How do you grip a protein surface where oily side chains sit right beside charged ones? A binder has to cover the hydrocarbon while leaving each charge with either water or a partner. That is the problem posed by our target, a DUF2188 domain-containing protein from Bacillota, and we approach it with a helical minibinder of 83 residues. Every structure and outcome here is computed, not measured.

Here is the target: MPYTTNDYPDSLKNMEKLERRKAIDIINALLEEGYDDNRAIPIGTEQAQDWYKDATDEELKELEDKDITQHEDDPDVQGGKIADNDVEVFYEDDEWKVQTKGAKRPSNTYDTKDEAVKRAKEIADNRGAEVITHKKDE

And here is the starting binder: SLLDEIEGMSDAEALDFFIDKAEEYLAGDYSLDDMEELKRVGEIAVARAYKNHPDPSGATYALAGYVKNHLLPLLDEAIAAAQ

Structure prediction before any mutation:
Amino acid sequence: MPYTTNDYPDSLKNMEKLERRKAIDIINALLEEGYDDNRAIPIGTEQAQDWYKDATDEELKELEDKDITQHEDDPDVQGGKIADNDVEVFYEDDEWKVQTKGAKRPSNTYDTKDEAVKRAKEIADNRGAEVITHKKDE
Amino acid sequence: SLLDEIEGMSDAEALDFFIDKAEEYLAGDYSLDDMEELKRVGEIAVARAYKNHPDPSGATYALAGYVKNHLLPLLDEAIAAAQ
């Protein structure tokens, strides 16, 4: 039973917007693995607080650039089956971009291909998908 | 030993084992030697988890961070107080 930015535990109500978004992601990952709220909520809350405290501008931008309207009960995300799709790495607008096939926008952007491929592999491995890399001029 | 017990566990299982033991040890009256062994277990479990689960959005990564940033410091405080 996943939480969303519109339906989250009351204990998160005083967190900063991106801090809370991170907490929701972590809590949902723990719930999906079978942890109950009694363990998932404190762990996700504490880890989001630690992450937010030291997050770089790039990390904050990365979280913000995720579609914050996408959550587990969003019909477009679930109905489009984007969670099963392969992850693409491509060059556009002077940056390397990581984007789930079929998504509206990139999950991440990087200065180097190696950074983008590393992130794409992390995402693809988590969902059991493949990474599709493109040449800079494709 | 506690170290022997985690050798056969998955990374998430080893972290869960540590968390349960840490809650028990921090609530109880355990020897310095027992707490030092538990600290070693936590350090090993965290290192294994980060090596194999680098996705910061993943559950195992979150468990490792909780152990590293929350429970291990508490255990260190308890060890210092016991000396």

In the starting model, the binder's second helix supplies Asp16, which packs against and hydrogen-bonds to target Tyr35, and which joins Asp20 in forming salt bridges to target Arg39. On its fourth helix, Ala59 rests against target Leu30 and Glu33, Leu63 against Leu30 and Tyr35, Tyr66 against Ile43 and Glu46, and His70 against Glu46. The backbone of binder Gly65 hydrogen-bonds to target Gln47. All replacements are in the binder, and each mutant is compared with the best design so far.

We begin with A59F, which is predicted to destabilize the complex. Alanine's methyl group fits against target Leu30 and Glu33, whereas with phenylalanine no reliable binding arrangement emerges. The helix probably lies too close to the target here to admit a ring.

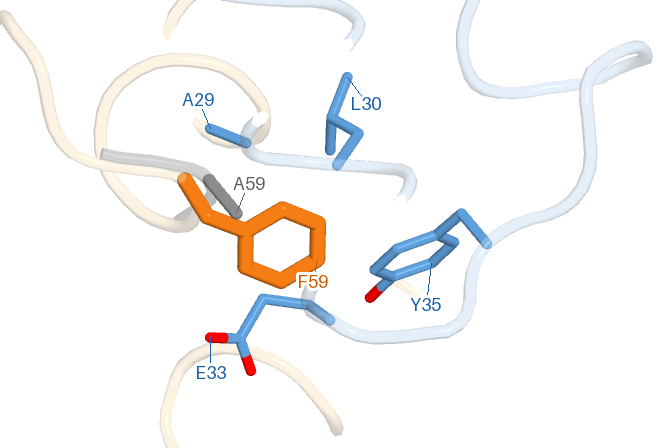
A59F on the earlier design's pose, with the old side chain gray, the new one orange, and target Ala29, Leu30, Glu33 and Tyr35 blue. Here and below, any dashes link polar atoms that lie close in one sampled model; a bond that most other predictions lack is treated as absent in the text.

The pair D16L and I19E scores below the starting design, and its placement is uncertain. Leucine cannot make Asp16's hydrogen bond to target Tyr35 or its salt bridge to Arg39. Glutamate, meanwhile, adds a charge where Ile19 only grazes that arginine. Either change could be responsible.

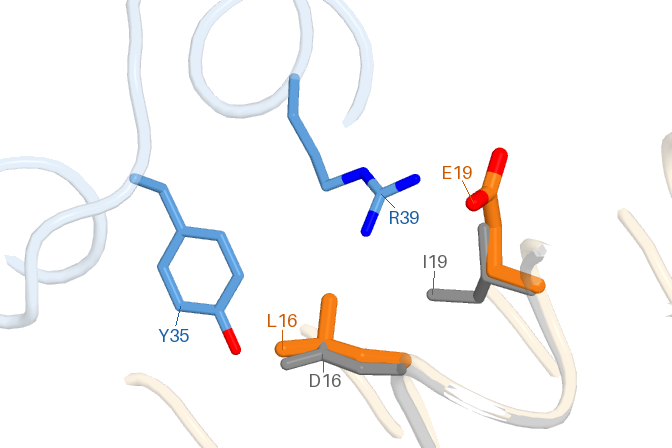
D16L and I19E on the earlier pose, with target Tyr35 and Arg39.

With A12G and N69Q, predicted binding is about the same. Position 12 hardly reaches target Tyr35 either way. Asn69 only brushes target Glu46, Gln47 and Asp50, while the longer glutamine hydrogen-bonds to Gln47. The binder also shifts, and its Ser57 bonds to target Lys22. Such bonds may gain little because they replace bonds to water, and neither replacement is kept.

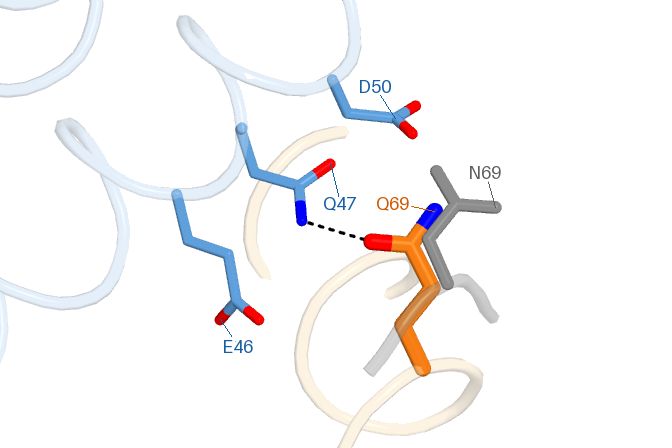
N69Q beside target Glu46, Gln47 and Asp50.

H70R scores level with the starting design. Arginine lies against target Glu46 as histidine does and adds a salt bridge, while binder Ser57 picks up a hydrogen bond to target Lys66. Perhaps the attraction only repays the cost of desolvating and ordering a flexible, charged side chain. Histidine stays.

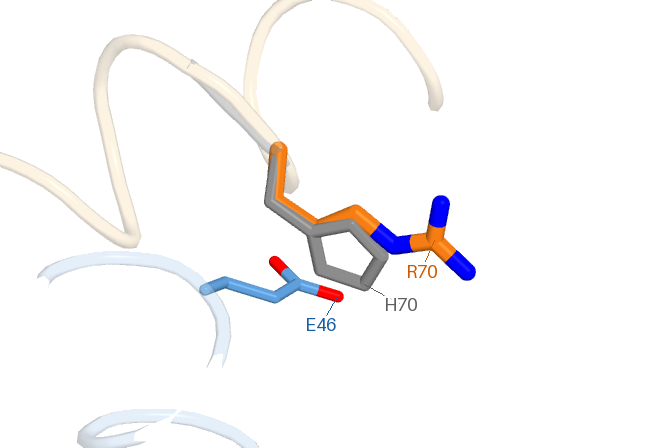
H70R and target Glu46, with the old binder laid onto the new pose.

Combining D55N with H70A makes no appreciable difference to the prediction. Loop residue 55 has no lasting contact with the target in either form, and alanine still touches target Glu46 as the binder shifts. This suggests that the histidine ring is dispensable, though the pair is not carried forward.

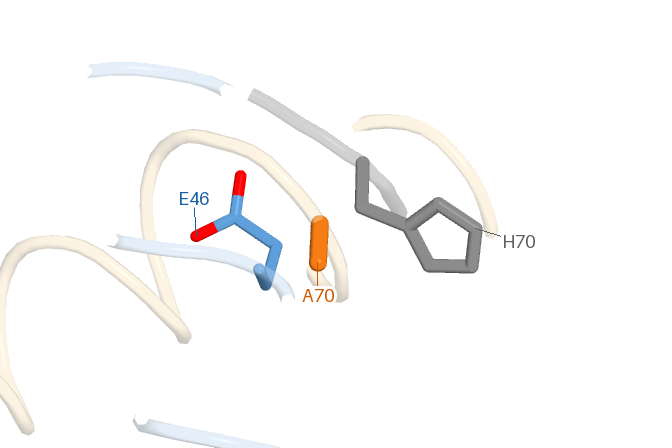
H70A beside target Glu46.

Now take L63F, which is predicted to impair binding. Leucine nestles against target Leu30 and Tyr35, but the phenylalanine mutant cannot be placed with confidence. Both side chains are hydrophobic, so the likely difficulty is fitting a larger, flat ring where a branched chain sits.

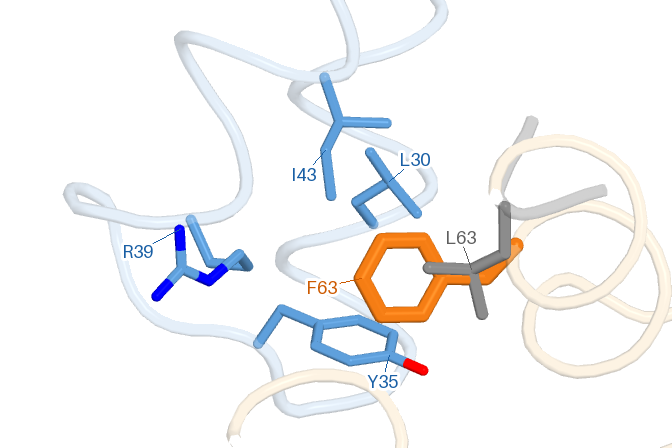
L63F among target Leu30, Tyr35, Arg39 and Ile43.

L63W together with G65L is expected to hurt as well, and yields no dependable model of the complex. Tryptophan puts a still larger ring in leucine's place beside target Leu30 and Tyr35. At position 65, a side chain appears where glycine's backbone comes close enough to bond to target Gln47. Crowding is plausible at both sites, but we cannot separate them.

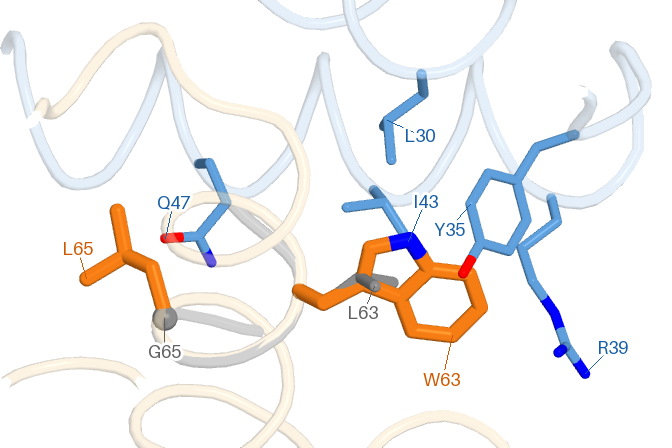
L63W and G65L on the earlier pose, with target Leu30, Tyr35, Arg39, Ile43 and Gln47.

E23W leaves predicted binding essentially unchanged. Glu23 only skims target Arg39, and tryptophan finds no consistent partner, although binder Tyr66 gains contact with target Gln47. A large hydrophobic group presumably offers little unless it has something to cover. We keep the glutamate.

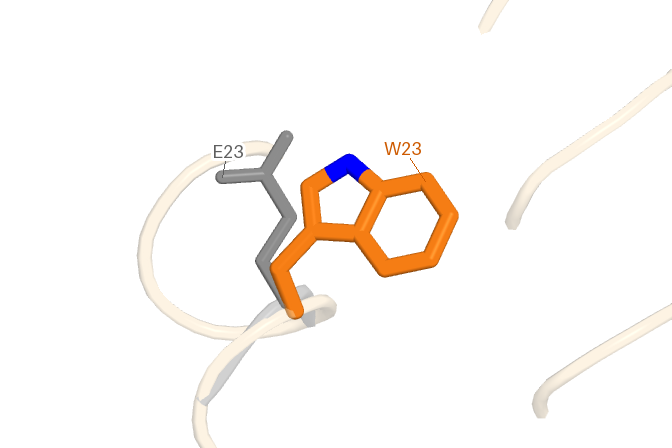
E23W, with the old binder laid onto the new pose and no target residue near enough to draw.

The mutant carrying D16Y and I19Y is predicted to destabilize the complex. With no trustworthy arrangement, we cannot say what either tyrosine touches. Ile19 has little contact to lose, but Asp16 engages both Tyr35 and Arg39 on the target. Both mutants that remove this aspartate fare worse, which makes its loss a suspect.

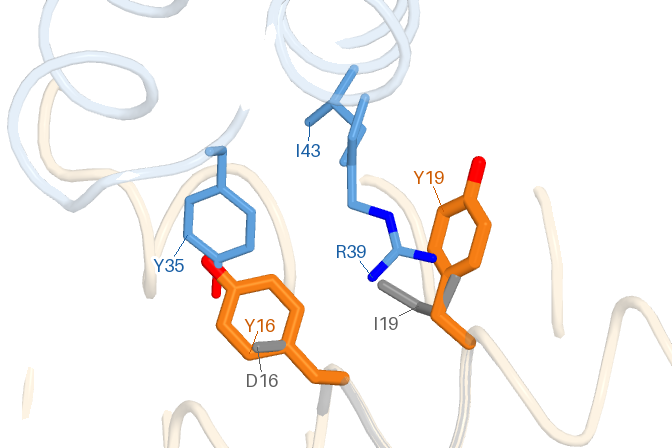
D16Y and I19Y on the earlier pose, with target Tyr35, Arg39 and Ile43.

A59Y scores below the starting design. Alanine's fit against target Leu30 and Glu33 again gives way to an uncertain placement. A hydroxyl could in principle bond to that glutamate, yet tyrosine fares poorly just as phenylalanine does, which points to size as the problem.

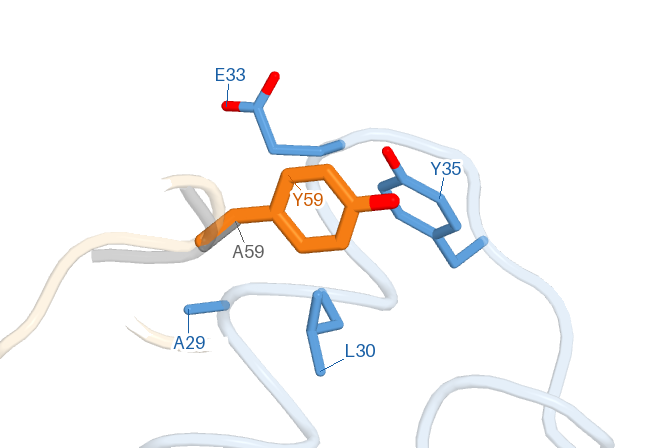
A59Y on the earlier pose, with target Ala29, Leu30, Glu33 and Tyr35.

I19Y on its own is predicted to improve binding, and this mutant becomes the best design so far. Where isoleucine scarcely reaches target Arg39, tyrosine lies against both Arg39 and Ile43. An aromatic ring suits such a spot, since it can cover hydrocarbon and also interact favorably with arginine. The binder shifts, bringing its Tyr66 against target Pro42, while Asp16 loses its salt bridge to Arg39 and Leu63 leaves Leu30. Notice what this says about the earlier double tyrosine mutant: its trouble probably comes from D16Y, alone or in combination.

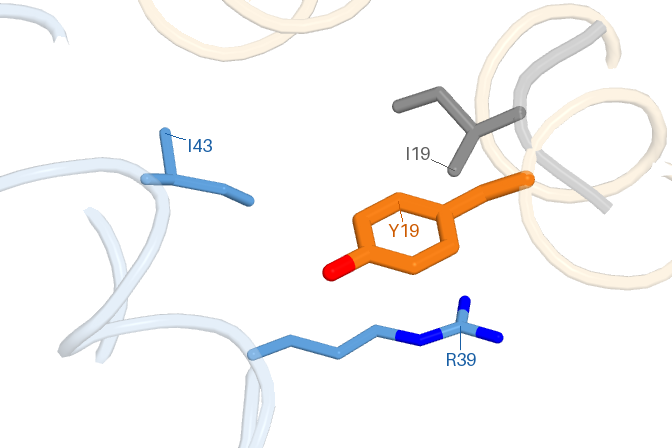
I19Y beside target Arg39 and Ile43.

On this new background, P56F is expected to hurt. Neither proline nor phenylalanine holds a steady contact from this loop position. The binder moves and its His70 gains a hydrogen bond to target Glu46, so the contacts do not explain the decline. Proline stays.

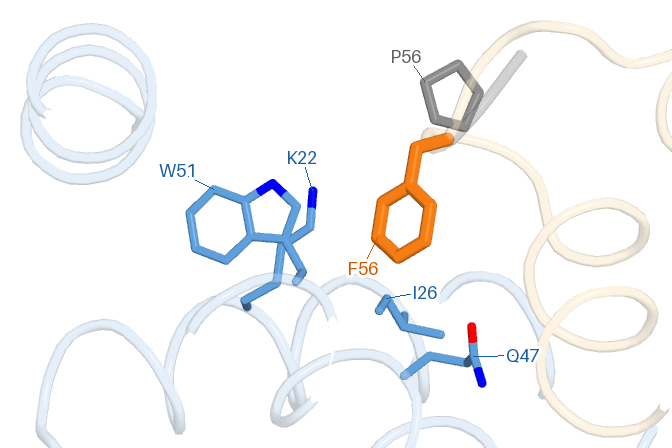
P56F with target Lys22, Ile26, Gln47 and Trp51.

Next, D34E with D55N scores above the best design so far, and both replacements are carried forward. Neither position, one in the third helix and one in a loop, keeps in touch with the target before or after. The binder shifts and its Ser57 hydrogen-bonds to target Lys22, but we have seen that bond appear without benefit. The cause remains unclear, and neither replacement can take the credit alone.

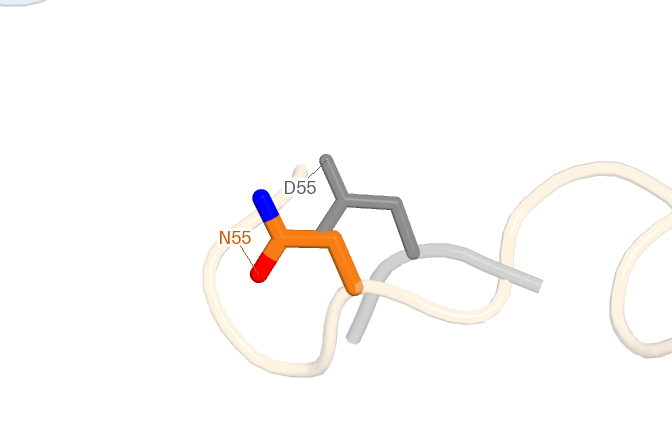
D55N, with no target residue near enough to draw.

Y66I is predicted to impair binding severely. Tyrosine spans target Pro42, Ile43 and Glu46, and with isoleucine there is no convincing bound arrangement. A shorter, branched side chain probably cannot cover the same stretch of target helix.

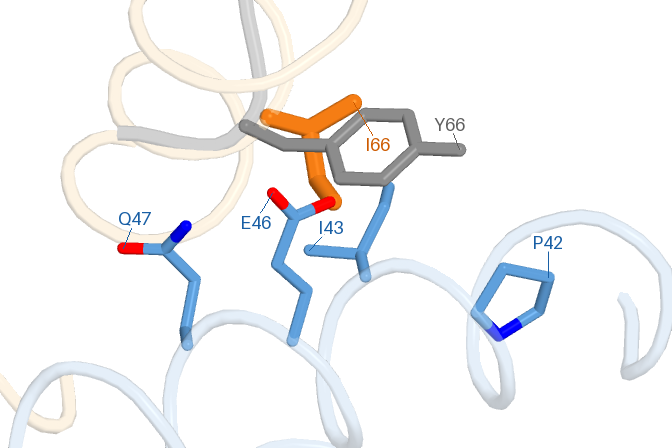
Y66I on the earlier pose, with target Pro42, Ile43, Glu46 and Gln47.

Y19E with Y66M scores far below the best design so far. Glu19 trades the ring's packing on target Arg39 and Ile43 for a salt bridge to Arg39, and Met66 retains only Ile43. As the binder shifts, its Asp20 and Glu23 lose the salt bridges they have by now with Arg39, and Asp16 stops packing against target Tyr35. In return, Asp16 regains Arg39, Leu63 regains target Leu30, and the backbone of binder Met9 bonds to target Arg119. These gains apparently cannot make up for the missing rings, and both tyrosines stay.

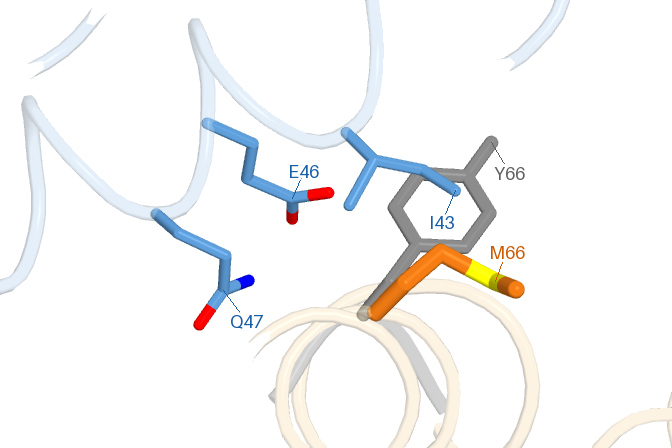
Y66M with target Ile43, Glu46 and Gln47, the old binder laid onto the new pose.

G58P together with H70M is predicted to stabilize the complex, and both are kept. Glycine has no regular partner, whereas proline rests against target Asp74 and may also stiffen the beginning of the fourth helix. Methionine gives up the hydrogen bond that histidine currently makes to target Glu46, but still packs against it. In the shifted complex, binder Asn69 both touches and hydrogen-bonds to Glu46, while Ser57 lets go of target Lys22. We cannot tell which replacement matters more.

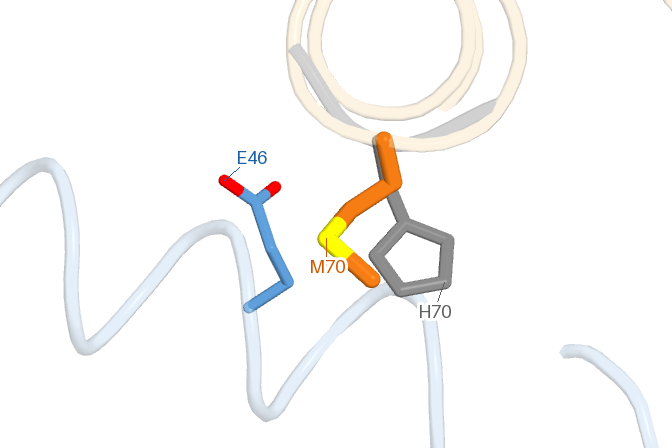
H70M and target Glu46, with the old binder laid onto the new pose.

That mutant is the best design overall. It carries I19Y, D34E, D55N, G58P and H70M, scores far above the start, and has a confidently predicted interface.

Here is its sequence: SLLDEIEGMSDAEALDFFYDKAEEYLAGDYSLDEMEELKRVGEIAVARAYKNHPNPSPATYALAGYVKNMLLPLLDEAIAAAQ

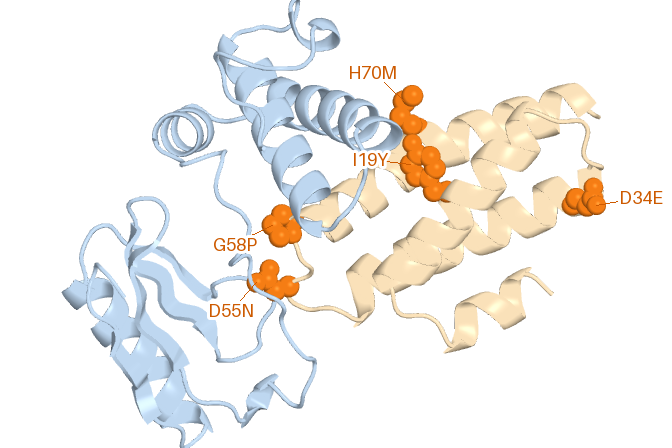
The whole final complex, with the target pale blue, the binder pale orange, and side chains that differ from the start as orange spheres.

So what does this target want from a binder? The predictions favor aromatic side chains around target Ile43, with binder Tyr19 also covering Arg39 and Tyr66 extending over Pro42 and Glu46. They favor keeping Asp16 against target Tyr35, and the best model has binder Asp20 and Glu23 answering the charge of Arg39. Near target Leu30 and Tyr35, they favor modest aliphatic groups, alanine at 59 and leucine at 63.

Around that core, binder Pro54 meets target Lys104, Pro58 meets Asp74, Asn69 bonds to Glu46 and Asp50, and Met70 lies against Glu46. Position 70 appears tolerant, and the evidence for methionine comes only with Pro58. The predictions argue against rings at 59 and 63, against phenylalanine at 56, and most strongly against the mutants that give up Tyr66. They also caution us against counting on an extra hydrogen bond or salt bridge, since on this surface a side chain of suitable size and shape seems to matter more.